Designing a minibinder against a nuclear transport factor 2 family protein

The target is a nuclear transport factor 2 family protein from Geovibrionaceae.

Target sequence: MTETLTPSEIIQFRAECYRNLDGRGVFSLYSERSELCRFFSEESFHDHFSRQTAGSTHAGVKIVSEQCKGGLAEVKYIEYIHEGALLVSYYSKTALVTEDGQWKILRESREMRKNAITT

Starting binder sequence: QNVYNLPSFMINLPVPTAIEVSEEFVKTMLENIEEIEDEEEKKEELERLKKTAKQMVEFIKEKYERLNQ

Computed backbone of the complex, before any changes:
């Protein structure tokens, strides 16, 4: 039985970490080769989340597609963020690599959409 | 172009924190780039940092405007 999370499950787990203000959880999902890990330590990343006094603005994700080939993966998804009275969405794309038998986030990009509607 | 090469945490931060994080990011990356010995690599990393910093500023400005209408 494999208990390794899929690329899409990594993205969904990250969303849960954001909702719980779990900065260490978010950090743990990134490759050592990512810009996040090159810039932050686990502790420094956690500190930025611990400064938040309001709850999370993260409203969830919707997976659009997942492509895997060998030790590389790409997930396309929609991210939903509360911004005041609006719900903003992003079309996001994340590239993942395997490290020590786990999928880790390497690079990502996103495009903000003007639509403020969830259905 | 409306594509942002930003980590997801930037869209999950309130404006004051996003400003603080972006300033820390630029400062830290400049320090790291200063240590690069290869001049061509240093130049490439500096250009990448400038692009990322511009994207962070534009993102924060747009978020601020939406919140303040």

All structures and outcomes here are computed predictions, untested by experiment.

1. Problem: What happens on changing binder Lys63 to Ser, in helix 3? Solution: The mutant ranks far worse, so the starting design remains the parent. Lys63 rests against target Glu83, which a short serine may not reach. The mutant cannot be placed reliably on the target, however, so the cause is uncertain.

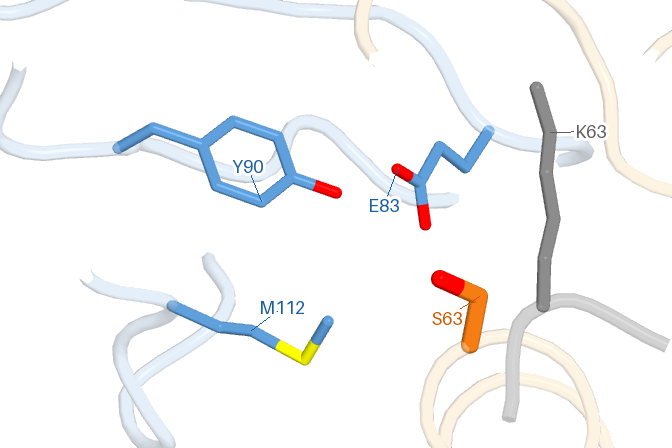
Lys63 to Ser, with the old side chain gray, the new one orange, and target Glu83, Tyr90 and Met112 blue. Here and below, any dashes link polar atoms that lie close in one sampled model; the text follows the consensus of the predictions, so the two can differ.

2. Problem: How does the binder fare with Leu6 to Ile, in the opening loop, and Asn12 to Phe, in helix 1? Solution: It ranks better and becomes the parent. Position 6 keeps its backbone hydrogen bond to target Arg110. Asn12 touches target Tyr18 and His58, while Phe12 also reaches Ser56, Thr57 and Ile81. The ring's broader packing may outweigh lost salt bridges to target Arg51, though neither change is tested alone.

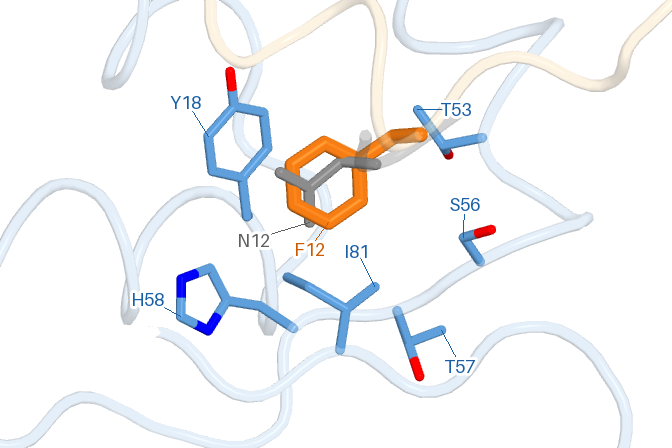
Asn12 to Phe, among target Tyr18, Ser56, Thr57, His58 and Ile81.

3. Problem: What does Val3 to Ile do in the binder's opening loop? Solution: The rank is about the same, and the parent stays. Both side chains lie against target Glu111, so the extra carbon finds no new partner.

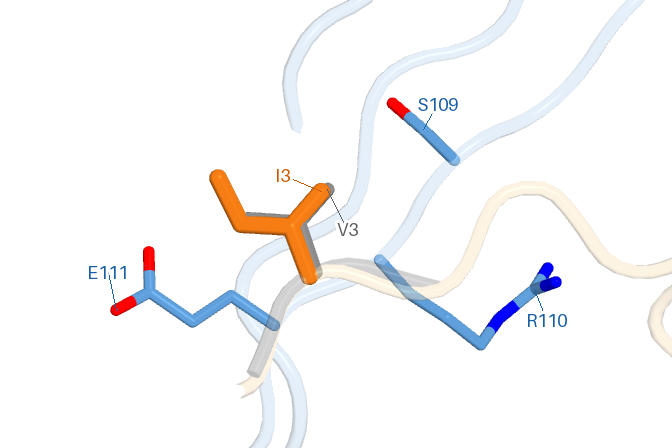
Val3 to Ile, beside target Ser109, Arg110 and Glu111.

4. Problem: What about binder Asn5 to Tyr, in the loop, with Ile11 to Gln, in helix 1? Solution: This mutant ranks roughly level with the parent and is set aside. Tyr5 settles against target Ser109, which Asn5 only grazes. Gln11 keeps isoleucine's packing on target Ile81, Tyr90 and Arg110 and adds hydrogen bonds to Glu79 and Arg110. These may merely repay the cost of taking an amide out of water.

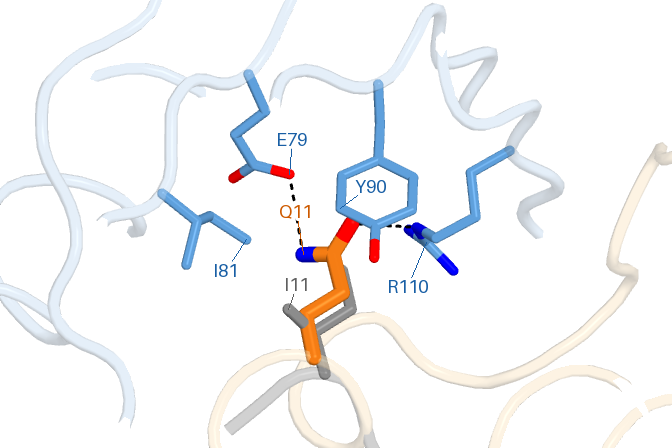
Ile11 to Gln, with target Glu79, Ile81, Tyr90 and Arg110.

5. Problem: Does Asn2 to Lys, near the binder's amino terminus, matter? Solution: It ranks better and is carried forward. Both residues only brush target Arg110, Glu111 and Met112, so the contacts do not explain the gain.

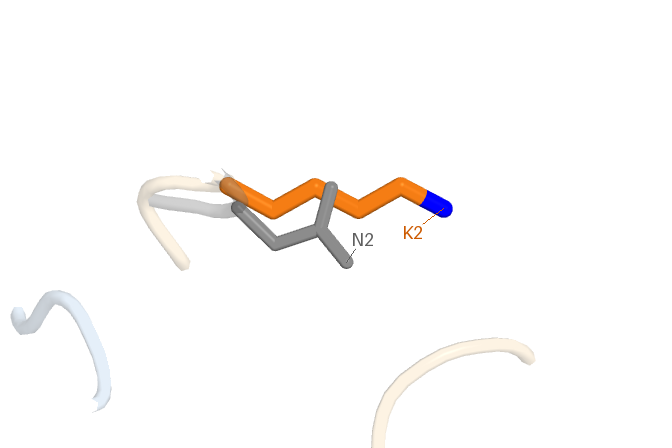
Asn2 to Lys, with no target residue near enough to draw.

6. Problem: What follows from binder Tyr4 to Gly, in the loop, and Phe9 to Trp, in helix 1? Solution: The pair ranks worse and is dropped. Gly4 retains the backbone bond to target Arg110, and Trp9, like Phe9, meets target Leu36, Phe40 and Phe45. Nearby, binder Val3 loses target Glu111, and binder Ser8 loses its bond to target Arg14. A looser loop or a bulkier ring could be responsible.

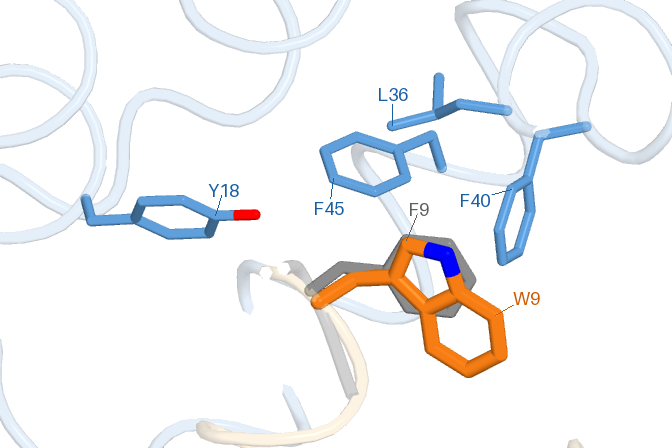
Phe9 to Trp, with target Tyr18, Leu36, Phe40 and Phe45.

7. Problem: How does the binder's loop take Ile6 to Arg with Pro7 to Asn? Solution: The mutant ranks far worse, and the parent stands. In the parent, Ile6 bonds through its backbone to target Arg110, and Pro7 skims the surface. The mutant has no dependable predicted placement. Charge repulsion from Arg110 and loss of proline's rigidity are both possible causes.

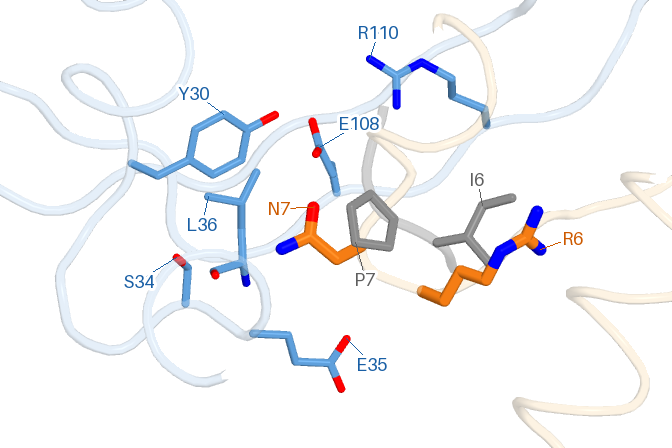
Ile6 to Arg and Pro7 to Asn, near target Glu35, Glu108 and Arg110.

8. Problem: What comes of Asn32 to Gln in binder helix 2? Solution: This change ranks better and joins the parent. Asn32 has no lasting target contact, whereas Gln32 hydrogen-bonds to the backbone of target Arg38. One more methylene probably brings the same amide within reach.

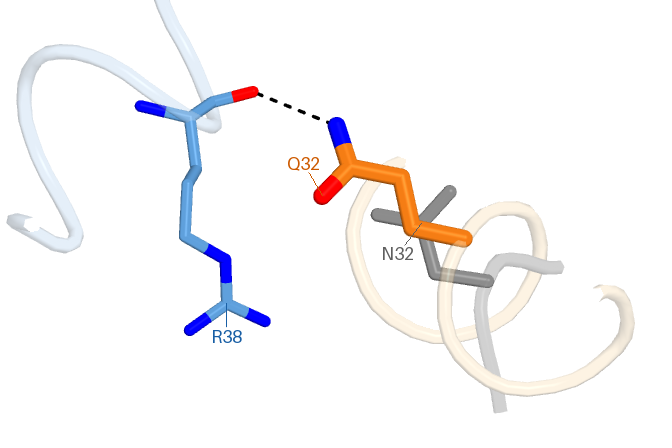
Asn32 to Gln, beside target Arg38.

9. Problem: What if binder Val3 to Ile comes with Asn5 to Asp? Solution: The rank hardly moves, and neither is kept. Ile3 again contacts only target Glu111, as valine does, and Asp5 remains as marginal to the interface as Asn5.

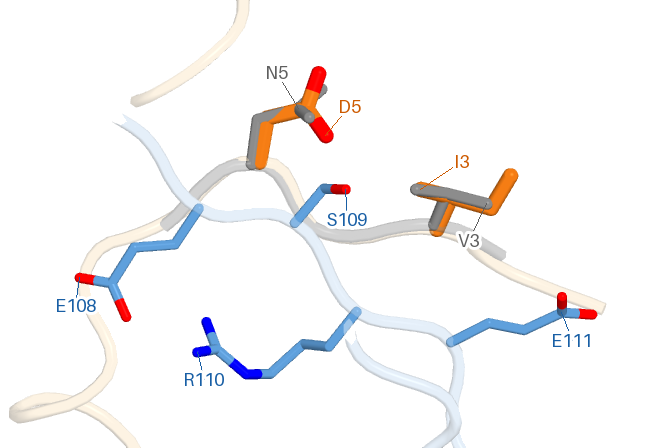
Val3 to Ile and Asn5 to Asp, along target Glu108 through Glu111.

10. Problem: Where does a binder with Asn5 to Tyr and Lys63 to Tyr land? Solution: It ranks far worse and is discarded. Tyr5 gains packing on target Ser109, while Tyr63 preserves lysine's hydrogen bond to target Ser56 and contact with Glu83. The contacts leave the drop unexplained, although removing a positive charge beside Glu83 may contribute.

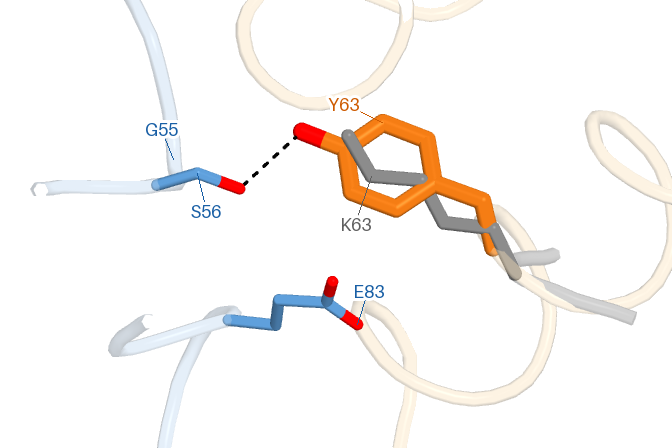
Lys63 to Tyr, near target Gly55, Ser56 and Glu83.

11. Problem: How do binder Val3 to Leu and, in helix 2, Thr28 to Val perform? Solution: Together they rank better, giving a new parent. Leu3 reaches beyond target Glu111 to Tyr91, Lys93 and Arg110, and Val28 replaces a polar group against target Phe39. Binder Tyr4 and Phe59 gain target Met112, while binder Lys63 loses its contacts. Better nonpolar packing at either changed site could account for the result.

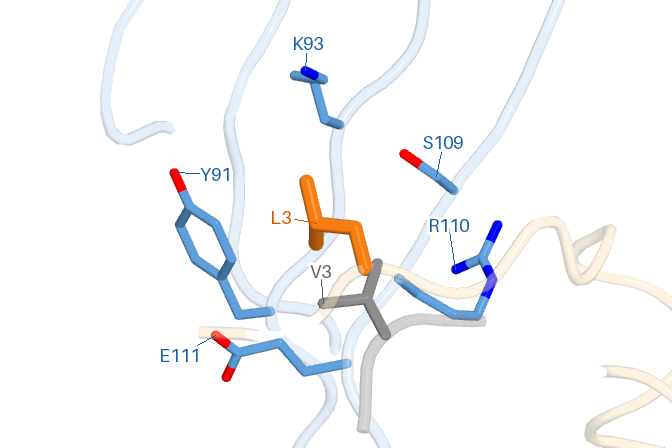
Val3 to Leu, with target Tyr91, Lys93, Arg110 and Glu111.

12. Problem: What is the effect of binder Phe9 to Val with Arg48 to Asp, in helix 3? Solution: The mutant ranks far worse, leaving the parent in place. Phe9 spans target Leu36, Phe40, Phe45 and Phe49, but valine reaches only Phe45. Asp48 gives up arginine's salt bridge to target Glu35. Either loss could be costly.

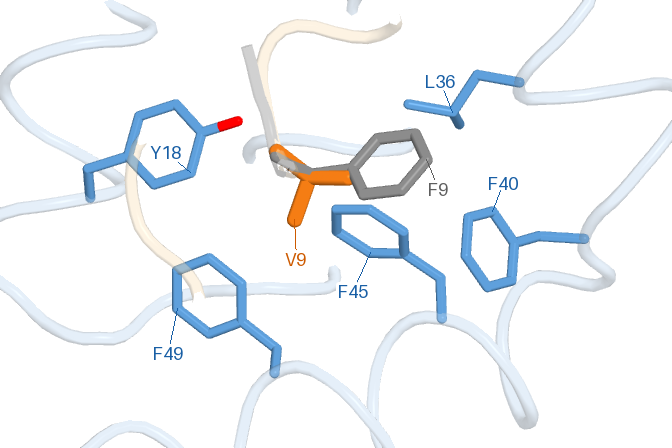
Phe9 to Val, among target Tyr18, Leu36, Phe40, Phe45 and Phe49.

13. Problem: What about Ile6 to Leu and Leu13 to Phe, in the loops flanking binder helix 1? Solution: They rank far worse and are not retained. Leu6 keeps the backbone bond to target Arg110 but stops packing against it. Phe13 adds target Gln52 to leucine's contact with Phe49, yet binder Tyr4 and Phe59 lose target Met112. The new shapes may shift how the binder sits.

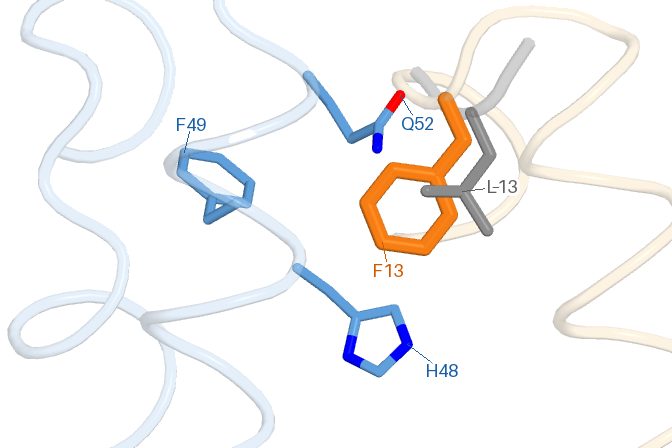
Leu13 to Phe, near target His48, Phe49 and Gln52.

14. Problem: How does the binder respond to Ser8 to Gly, in helix 1, and Val21 to Ile, in helix 2? Solution: It ranks worse, so the parent stays. Glycine lacks the hydroxyl with which Ser8 bonds to target Arg14, Tyr18 and Tyr30. Ile21 keeps target Phe39 and adds His48, apparently too little to compensate.

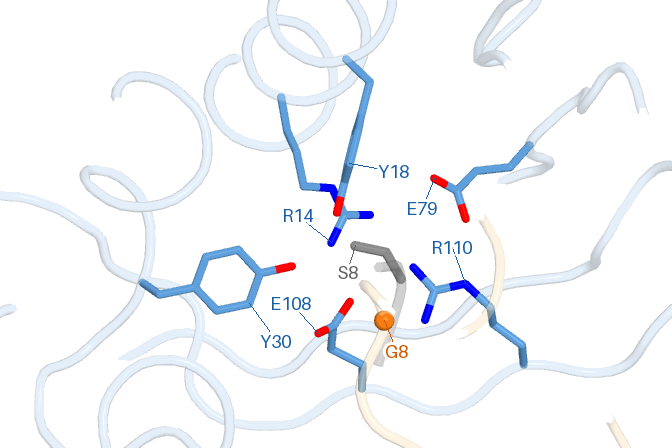
Ser8 to Gly, with target Arg14, Tyr18, Tyr30 and Glu108.

15. Problem: What does binder Leu3 to Asp do on its own? Solution: It ranks far worse, and leucine stays. Asp3 forms a salt bridge with target Lys93, but abandons leucine's packing and puts a negative charge beside target Glu111. Nonpolar contact seems to matter more here than an ion pair.

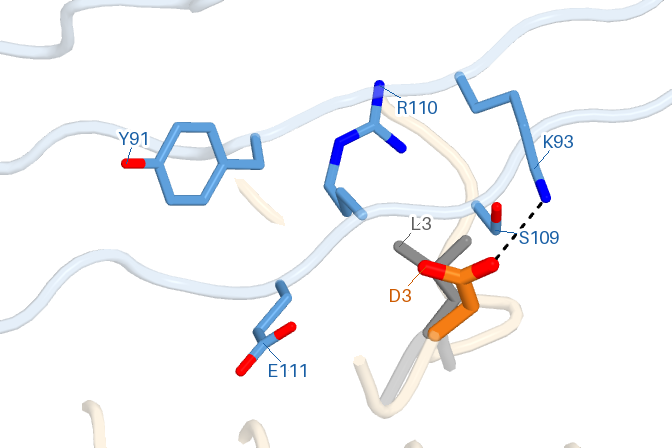
Leu3 to Asp, with target Tyr91, Lys93, Arg110 and Glu111.

16. Problem: What results from Phe25 to Tyr and Gln32 to Leu in binder helix 2? Solution: This mutant ranks far worse and is rejected. Tyr25 keeps target Phe39 but loses Glu35, and Leu32 cannot make glutamine's hydrogen bonds to target Arg38. Binder Met29 also parts from Arg38 and Phe39, suggesting that this stretch of helix loosens.

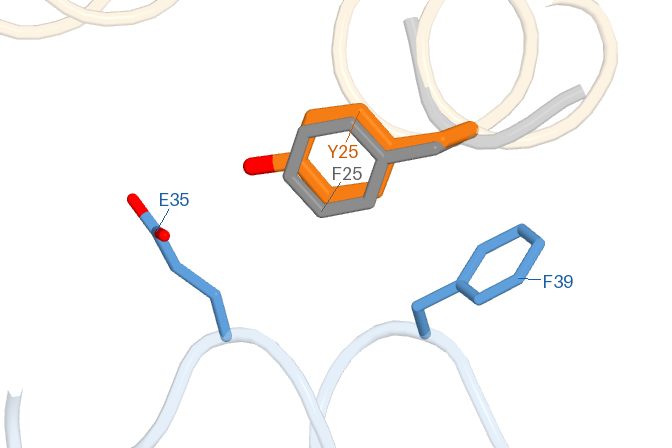
Phe25 to Tyr, beside target Glu35 and Phe39.

The best design is mutant 11, which ranks far better than the start and has a confidently predicted interface. It carries Asn2 to Lys, Val3 to Leu, Leu6 to Ile, Asn12 to Phe, Thr28 to Val and Asn32 to Gln.

Final binder sequence: QKLYNIPSFMIFLPVPTAIEVSEEFVKVMLEQIEEIEDEEEKKEELERLKKTAKQMVEFIKEKYERLNQ

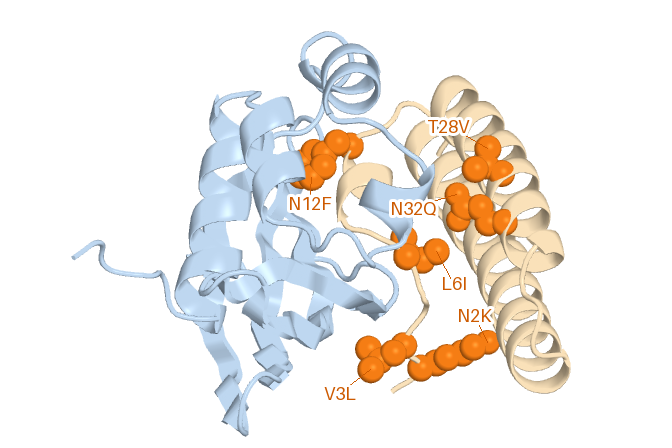
The final complex, with the target pale blue, the binder pale orange and side chains that differ from the start as orange spheres.

The predictions favor a binder whose opening loop bonds through its backbone to target Arg110, with Leu3 and Ile6 supplying nonpolar packing. Lys2 is also preferred, for unclear reasons. In helix 1 they favor a small hydroxyl at position 8 for target Arg14, Tyr18 and Tyr30, phenylalanine at 9 for the hydrophobic patch around target Phe45, and an aromatic ring at 12 against target Tyr18 and His58. Helix 2 does best with nonpolar Phe25 and Val28 on target Phe39 and glutamine at 32 reaching target Arg38. In helix 3, positive Arg48 and Lys63 appear worth keeping.

The predictions disfavor aspartate at binder position 3 and serine at 63. Less certainly, because the changes come in pairs, they also weigh against resizing Phe9, removing the Ser8 hydroxyl, enlarging Leu13 or replacing Ile6 and Pro7.